# Shaping a minibinder against ATP synthase subunit delta

A cysteine lies in this binding site, with polar asparagines to one side and leucines and phenylalanines to the other. It belongs to our target, the cyanelle ATP synthase subunit delta of Cyanophora paradoxa. All structures and binding changes described here are computational predictions, not experimental observations.

Target sequence: MKQSAVVSKITQPYAEALLEMAQKYDIVETVNNDITLILNCLQNSTKLQQFLANPLVKKSSKKNFFEKTLAKEIHPYTFKFLLLVIDRGRISCLEIIAQKYQSLILKLTKTELAEVVTAVPLSSEQEAALNNIIKELTNANEVKLVFKIDQNLIGGFIINIGSKVVDASLLGQLLRIGNYLGLETV

Starting minibinder, 69 residues: DEEEERKKLISEIIEMIFNMDEDNEEVLEAFAEEQVSEFADEEERRNALIQLRVAIKLKKFLLEQKKAQ

The predicted pose of the binder on its target:
């Protein structure tokens, strides 16, 4: 149990570095496809796992193996990352690094859920504008809006965002959104 | 379920490649191509074939290292 926590701390920076590179060059999905292929190779071949984990196999032999097998099949920057992992003596952790990269990608695509309660239905244009504003306010990659009608509202709207509580400064910004959407009465 | 069946199939084919008394790379590649020929999805067939070729190259790599010792 402590050993898996230590491995997690060692491998996390490699997965984060890979994601940072992939974001810089706008190849996040390409790198994810490459990582998935590599992960499948490792998971389906015990012999490959043993080869990479064997300290008696020279780093140059491991690099040459990857050059002859995967270099033509994956993005050059993914390939350079494999070489870096070998040079740093971490190639035995490659499966865990790959899994952490996939987990980081899932977090990037997570949708922030916002419940919007209004007295009257919103138009499609109002919904799109609200989506963009909430996306900016929450720094989410995607926002899903769930609309509810509460005829007991005395004007305005209520927005419940994933963490539940809207502070006073956010409430002020939401009131300005209401004015923009034309939801207030005189 | 179907994805897990494919992974299990690929893993079994890789075991067959290592257990075969055949070390000719071209014969092993022909065997690998035959094993994945029934995959309906082109992308899945390509990815499976890459995995099998990695196994074939690894088998050859390990055999050559043993002979060099």
């Amino acid at each position: 149990m402590k050993q898996s926590a230590v491995v997690s701390k060692i491998t996390q920076p490699y997965a984060e570095a890979l994601l940072e590179m992939a974001q810089k060059y706008d190849i996040v999905e390409t790198v994810n496809n490459d990582i998935t292929l590599i992960l499948n190779c490792l998971q389906n071949s015990t012999k490959l796992q043993q080869f990479l984990a064997n300290p008696l196999v020279k780093k140059s032999s491991k690099k040459n193996f990857f050059e002859k097998t995967l270099a033509k099949e994956i993005h050059p920057y993914t390939f350079k990352f494999l070489l870096l992992v070998i040079d740093r003596g971490r190639i035995s952790c490659l499966e865990i690094i790959a899994q952490k990269y996939q987990s980081l990608i899932l977090k990037l695509t997570k949708t922030e859920l916002a419940e919007v309660v209004t007295a009257v239905p919103l138009s499609s244009e109002q919904e799109a504008a609200l989506n963009n504003i909430i996306k900016e306010l929450t720094n989410a990659n995607e926002v899903k809006l769930v609309f509810k009608i509460d005829q007991n509202l005395i004007g305005g709207f209520i927005i419940n965002i994933g963490s539940k509580v809207v502070d006073a400064s956010l409430l002020g910004q939401l009131l300005r959104i209401g004015n923009y959407l034309g939801l207030e009465t005189v | 379920d179907e994805e897990e069946e494919r992974k299990k199939l690929i893993s079994e084919i890789i075991e067959m490649i290592f257990n075969m008394d055949e070390d000719n790379e071209e014969v092993l590649e022909a065997f690998a191509e035959e094993q994945v020929s029934e995959f309906a999805d082109e992308e899945e067939r390509r990815n499976a074939l890459i995995q099998l070729r990695v196994a074939i190259k690894l088998k050859k790599f390990l055999l050559e290292q043993k002979k060099a010792q």

The binder's first helix rests against target Asn44, Ser45 and Lys47. Its third helix covers target Cys41 and a hydrophobic patch that includes Leu48, Phe51 and Phe65. Each candidate is built from, and compared with, the best design so far, called the working design.

## 1. K7N

What happens when K7N puts a short amide in helix 1?

Result: Predicted affinity increases, and the substitution is kept. Binder Lys7 only grazes target Asn40, Gln43 and Asn44, whereas Asn7 hydrogen-bonds to Asn44. Amides both donate and accept hydrogen bonds, so asparagine plausibly suits this polar spot better than a long, flexible lysine.

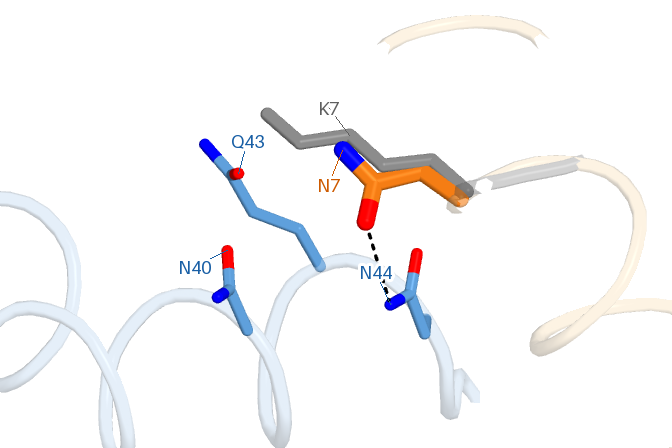
K7N beside target Asn40, Gln43 and Asn44, with the old side chain gray, the new one orange and target residues blue. Only one of the repeated predictions is pictured each time, with dashes for its possible hydrogen bonds; the discussion ignores those that don't recur across predictions.

## 2. I10S, N47R, I50V, L58R

How does I10S in helix 1 fare with N47R, I50V and L58R in helix 3?

Result: The predicted effect is strongly negative, and no reliable binding mode emerges. In the working design, binder Leu58 nestles among target Lys47, Leu48, Phe51 and Phe65. Burying arginine's charge there is probably costly, though trimming the two isoleucines may also matter.

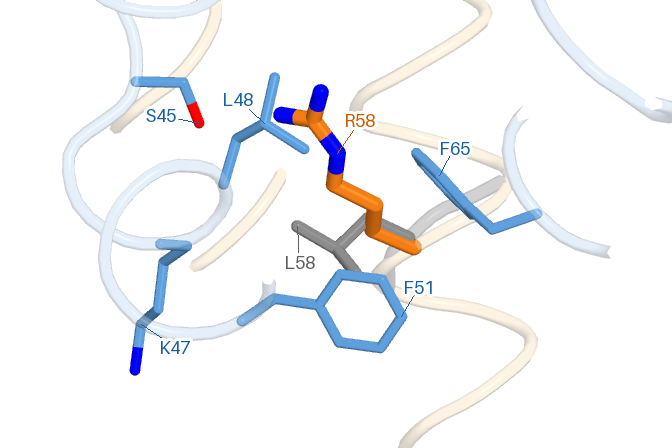
L58R, overlaid on the working design's pose, near target Lys47, Leu48, Phe51 and Phe65.

## 3. N7L, F18L, V54L, F61I

What if N7L, F18L, V54L and F61I place branched hydrocarbons along both contacting helices?

Result: Predicted affinity is far lower, and the binder's placement is uncertain. Binder Leu7 cannot make the side-chain hydrogen bond to target Asn44. The other substitutions reshape surfaces facing target Lys47, Phe51 and Phe65, so blame cannot be apportioned.

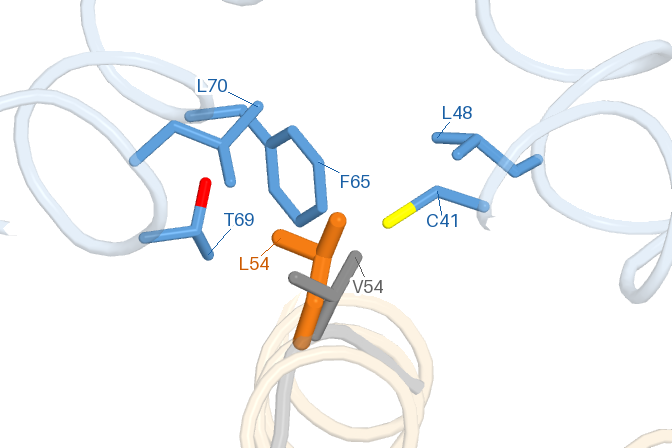
V54L, overlaid on the working design's pose, near target Cys41, Phe65 and Thr69.

## 4. N7D, N47Y, I50T, Q51E

What follows from two new acids, N7D and Q51E, together with N47Y and I50T?

Result: The set is expected to reduce affinity sharply, with no dependable complex to inspect. Binder Asn7 and Gln51 both hydrogen-bond to target Asn44, and carboxylates cannot act as donors. Binder Thr50 may also offer target Leu37 less nonpolar surface than isoleucine does.

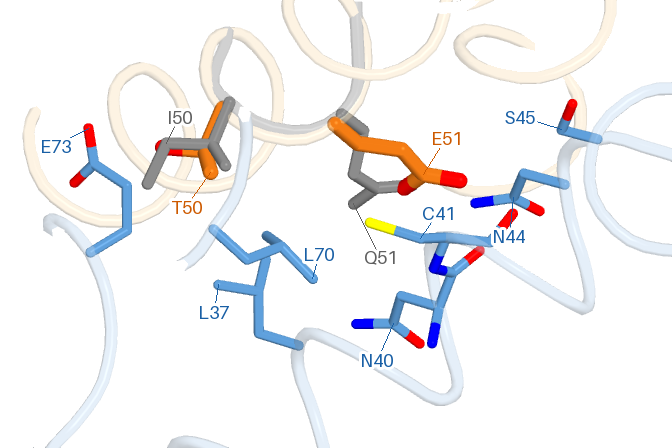
Q51E and I50T, overlaid on the working design's pose, near target Leu37, Asn44 and Glu73.

## 5. R46A, V54F, L58M

How does helix 3 respond to R46A, V54F and L58M?

Result: The combination is predicted to be highly deleterious, and its binding geometry is unresolved. Alanine removes binder Arg46's salt bridge to target Glu73. A rigid ring replacing binder Val54 might also crowd target Phe65 and Thr69.

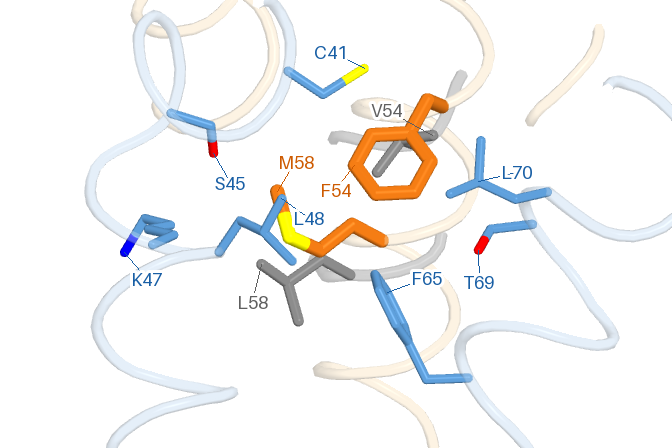
V54F and L58M with target Cys41, Leu48, Phe65 and Thr69.

## 6. R46K, K57E, L58W, L62A

On the same helix, what do you expect from R46K, K57E, L58W and L62A?

Result: Predicted affinity decreases steeply, leaving no trustworthy pose. Tryptophan may be too large for the space binder Leu58 fills. The candidate also alters binder Arg46, paired with target Glu73, and binder Lys57, which leans on target Thr69.

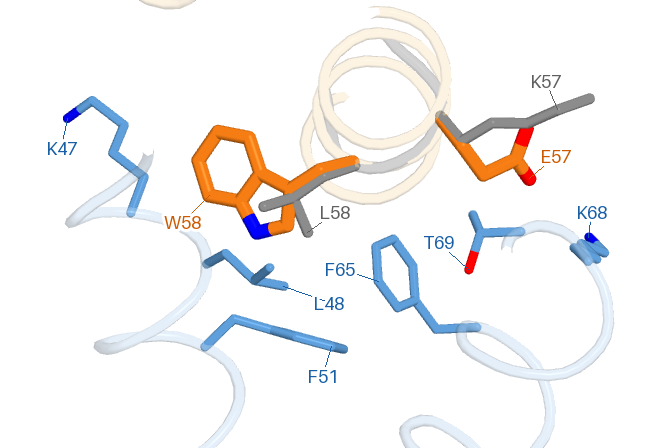
L58W and K57E with target Leu48, Phe51, Phe65, Lys68 and Thr69.

## 7. E43K, V54M, F61L

Which way do E43K, V54M and F61L, all in helix 3, move the prediction?

Result: Predicted affinity is higher, and all three carry forward. Binder Met54 keeps valine's contacts with target Phe65 and Thr69 and also reaches Cys41 and Leu70. Binder Leu61 retains target Phe51 but loses Ser61, while binder Lys43 brushes target Asn33. A flexible methionine filling the hollow is an attractive explanation, although it is not tested alone.

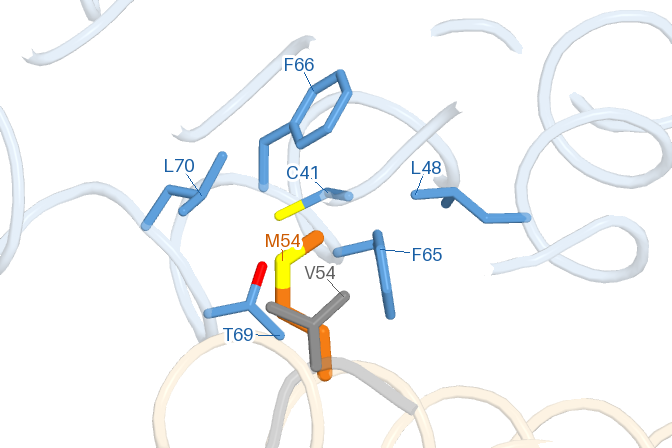
V54M among target Cys41, Leu48, Phe65, Thr69 and Leu70.

## 8. N7Y, I50V, M54K, L61A

Where does N7Y take us when combined with I50V, M54K and L61A?

Result: Predicted affinity is much lower, with no convincing bound arrangement. Lysine is long and flexible like binder Met54 but would bring charge into a largely nonpolar hollow. Binder Ala61 probably also gives up packing against target Phe51.

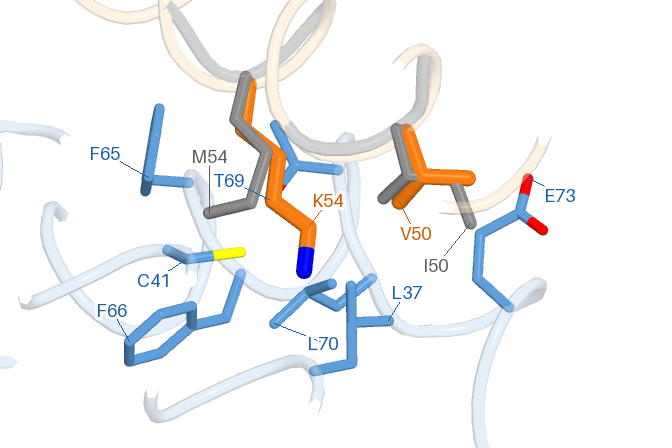
M54K and I50V, overlaid on the working design's pose, near target Leu37, Cys41, Phe65 and Leu70.

## 9. D1S, E38K, Q51N, L61Y

What about D1S at the N-terminus, E38K in helix 2, and Q51N and L61Y in helix 3?

Result: Together they are expected to enhance affinity, and this becomes the working design. The shorter binder Asn51 gives up target Asn40 but keeps Cys41 and the hydrogen bond to Asn44. Binder Tyr61 stays against target Phe51, while binder positions 1 and 38 still make no lasting contact.

Elsewhere, binder Arg46 gains a hydrogen bond to the backbone of target Glu73, and binder Met54 reaches target Leu48. Helix 3 may be seating more snugly, though no single substitution can claim the credit.

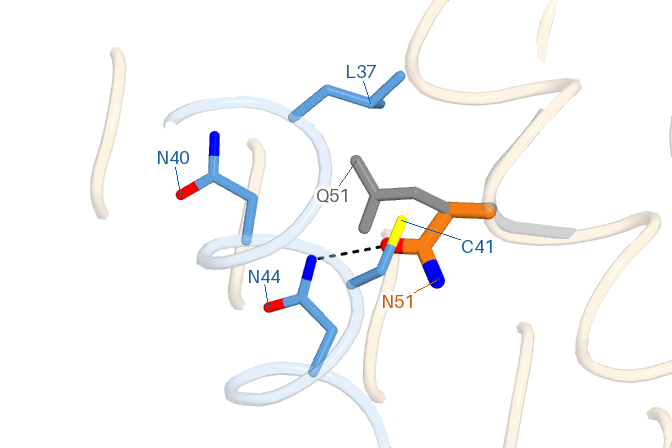
Q51N beside target Leu37, Asn40, Cys41 and Asn44.

## 10. L62Y

What does L62Y do by itself, late in helix 3?

Result: It is predicted to be neutral, so leucine stays. Binder Leu62 skims target Lys47, and tyrosine adds only a glancing touch of Phe51. The position seems too peripheral for the ring to matter.

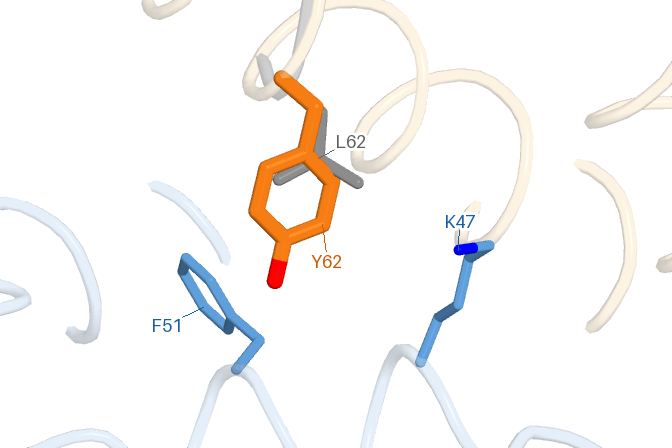
L62Y near target Lys47 and Phe51.

## 11. N7D, I10T, S11M, M54W

How do N7D, I10T and S11M in helix 1 combine with M54W?

Result: The predicted effect is severely negative, and the binder cannot be placed with confidence. Binder Asn7, Ile10 and Ser11 cluster around target Asn44, and methionine lacks the serine hydroxyl that can bond to its backbone. Binder Trp54 may also overfill the hollow.

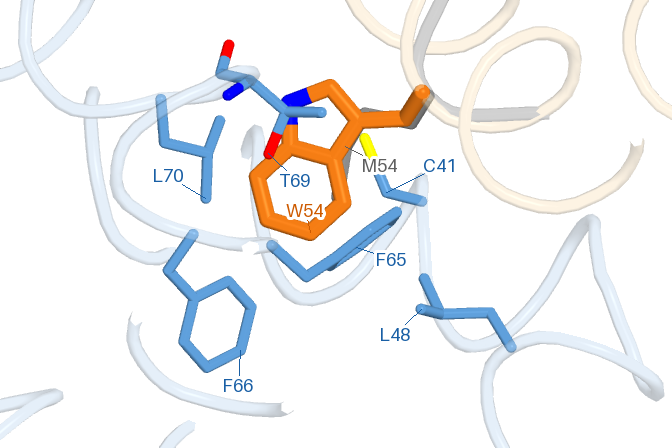
M54W, overlaid on the working design's pose, near target Cys41, Leu48, Phe65 and Leu70.

## 12. E15I, K43R, M54A, Y61W

What would you predict for E15I, K43R, M54A and Y61W?

Result: They are expected to reduce affinity greatly, and no clear pose is found. Binder positions 15 and 43 have little or no target contact, so suspicion falls elsewhere. Binder Ala54 would leave the hollow mostly empty, and Trp61 may fit poorly against target Phe51.

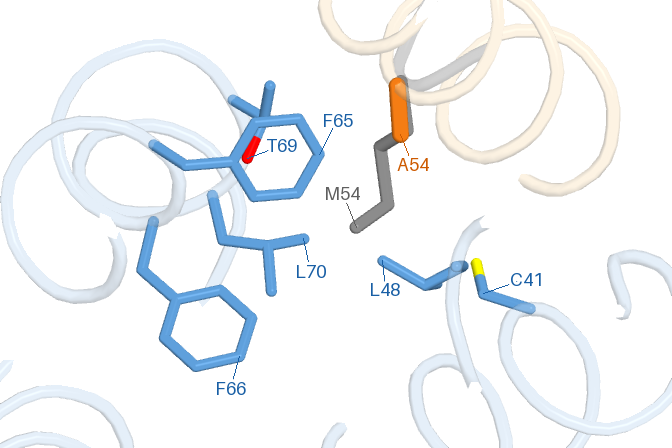
M54A, overlaid on the working design's pose, near target Cys41, Leu48, Phe65 and Leu70.

## 13. I14S, L58E, Y61W

What comes of I14S in helix 1 alongside L58E and Y61W?

Result: This candidate is predicted to be strongly deleterious, with its bound structure left in doubt. Binder Glu58 might approach target Lys47, but would also put charge against Leu48, Phe51 and Phe65. Binder Ser14 would probably lose isoleucine's packing on target Asn44 and Ser45.

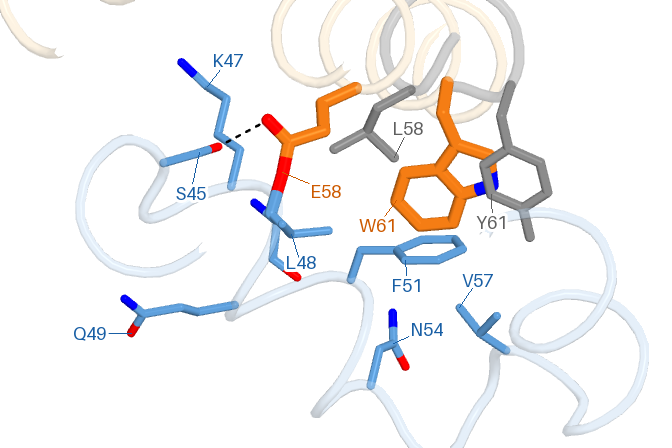
L58E and Y61W with target Lys47, Leu48, Phe51 and Val57.

## 14. I10V, I13L, M16A

How does helix 1 take I10V, I13L and M16A?

Result: Predicted affinity is essentially unchanged, and the working design stands. Binder Val10 still rests on target Asn44, while binder positions 13 and 16 stay out of the interface. Binder Asn7 switches from target Asn44 to Asn40, and binder Ser11 and Asn51 gain hydrogen bonds to target Asn44 and Asn40, respectively. These exchanges appear to balance.

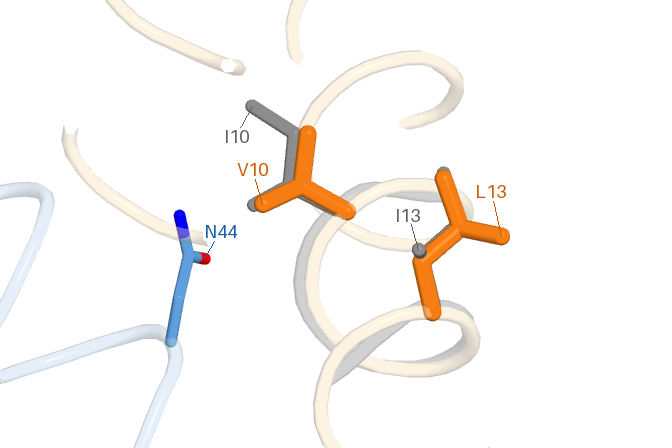
I10V and I13L with target Asn44.

## 15. I10S, F18R, K43D, M54V

What if I10S, F18R and K43D accompany a return to valine through M54V?

Result: Predicted affinity decreases drastically, without a credible complex. Valine at binder position 54 would shorten the reach into the hollow, yet earlier designs accommodate it, so the others probably contribute. Binder Arg18, for example, would put a positive charge where phenylalanine lies against target Lys47.

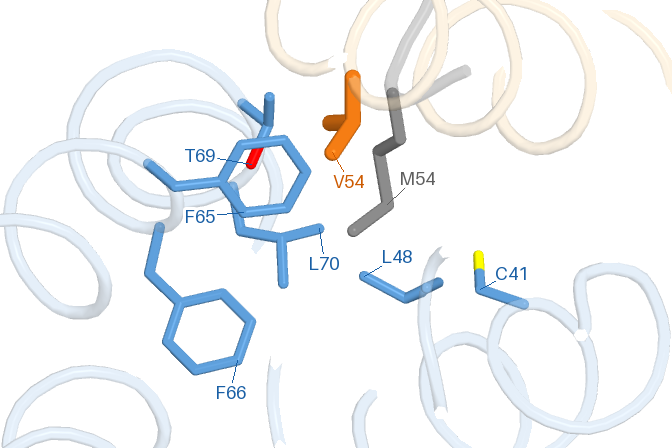
M54V, overlaid on the working design's pose, near target Cys41, Phe65, Thr69 and Leu70.

## 16. I50V, L58Q, Y61M

What is the effect of I50V, L58Q and Y61M along helix 3?

Result: Predicted affinity is far lower. Binder Val50 and Met61 keep their predecessors' partners. Binder Gln58 hydrogen-bonds to the backbone of target Lys47 but loses Leu48, Phe51 and Phe65. Meanwhile, binder Ile14 loses target Ser45, and binder Asn51 gains a bond to target Asn40. The new hydrogen bonds apparently cannot repay the lost hydrophobic packing.

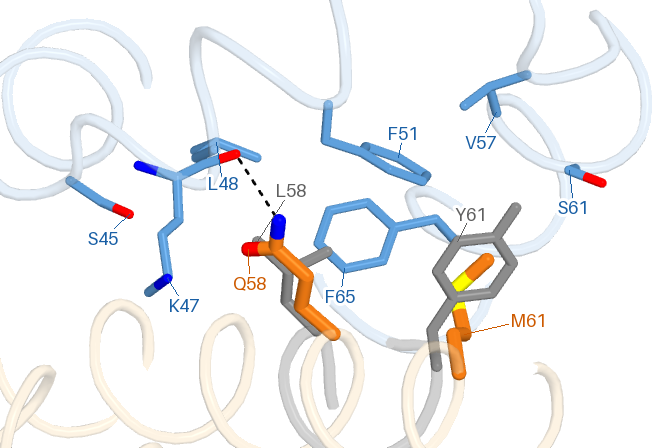
L58Q and Y61M with target Lys47, Leu48, Phe51 and Phe65.

## 17. L58W

What does L58W do on its own?

Result: The predicted effect is strongly negative, and no reliable pose remains. Here the loss belongs to one substitution. Tryptophan is hydrophobic too, so its bulk and shape are the likely problem amid target Lys47, Leu48, Phe51 and Phe65.

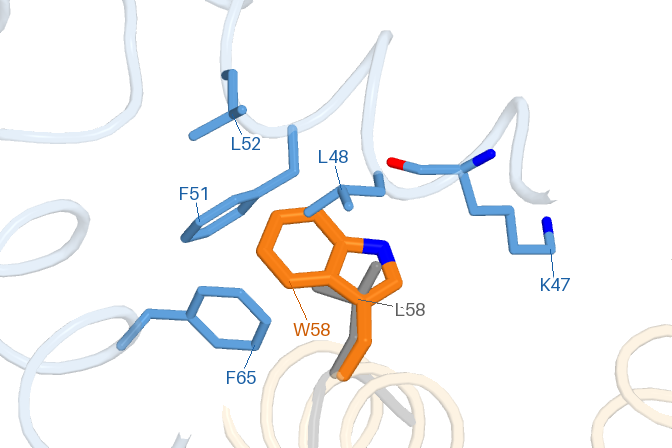
L58W, overlaid on the working design's pose, near target Lys47, Leu48, Phe51 and Phe65.

## 18. E3Y, N7S, N51R

How do E3Y and N7S in helix 1 fare with N51R in helix 3?

Result: Predicted affinity decreases, and the candidate is set aside. Binder Tyr3 hydrogen-bonds to target Asn40, binder Ser7 and Arg51 both bond to target Asn44, and the arginine adds packing on target Leu37 and Asn40. However, binder Met54 loses target Leu48, and binder Ser11 and Arg46 lose their bonds to the target backbone, although Ser11 finds another to target Asn44. Perhaps the long arginine shifts the helices, but the contacts do not settle the cause.

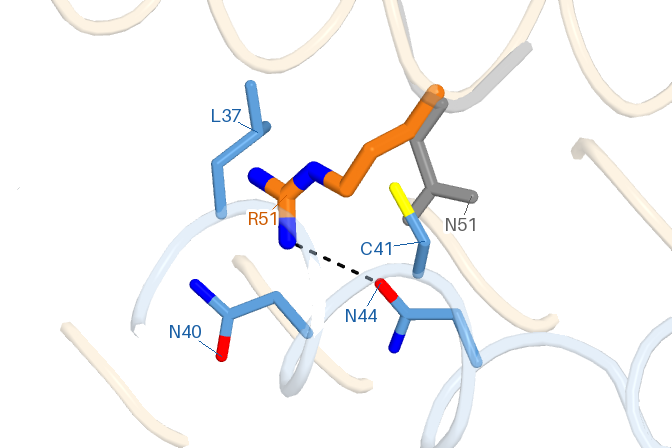
N51R beside target Leu37, Asn40, Cys41 and Asn44.

## What does this target want from a binder?

Candidate 9 is the best overall, with far higher predicted affinity than the start and a confidently modelled interface. It carries D1S, K7N, E38K, E43K, Q51N, V54M and F61Y.

Final sequence: SEEEERNKLISEIIEMIFNMDEDNEEVLEAFAEEQVSKFADEKERRNALINLRMAIKLKKYLLEQKKAQ

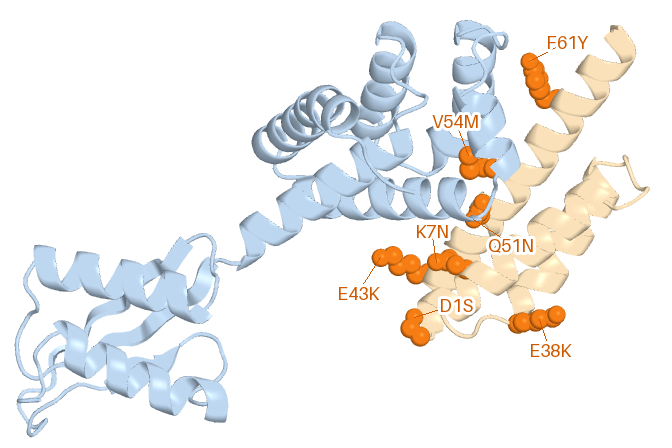
The final complex, with the target pale blue, the binder pale orange and side chains that differ from the start as orange spheres.

The predictions favor well-fitted hydrophobic side chains on binder helix 3. The clearest case is Leu58, against target Leu48, Phe51 and Phe65. Beside it, they favor flexible methionine at binder position 54, reaching target Cys41 and Leu70, although that evidence comes from combined substitutions. Binder Ile50 covers target Leu37, tyrosine or another sizeable side chain such as leucine at binder position 61 covers target Phe51, and binder Arg46 pairs with target Glu73.

Around target Asn44, the predictions favor compact, neutral hydrogen-bonding groups: binder Asn7, Ser11 and Asn51, supported by aliphatic residues at 10 and 14. They disfavor tryptophan at binder position 58, as well as combinations that put polar or charged groups there, place charge, aromatic bulk or alanine at 54, or bring acids up to target Asn44.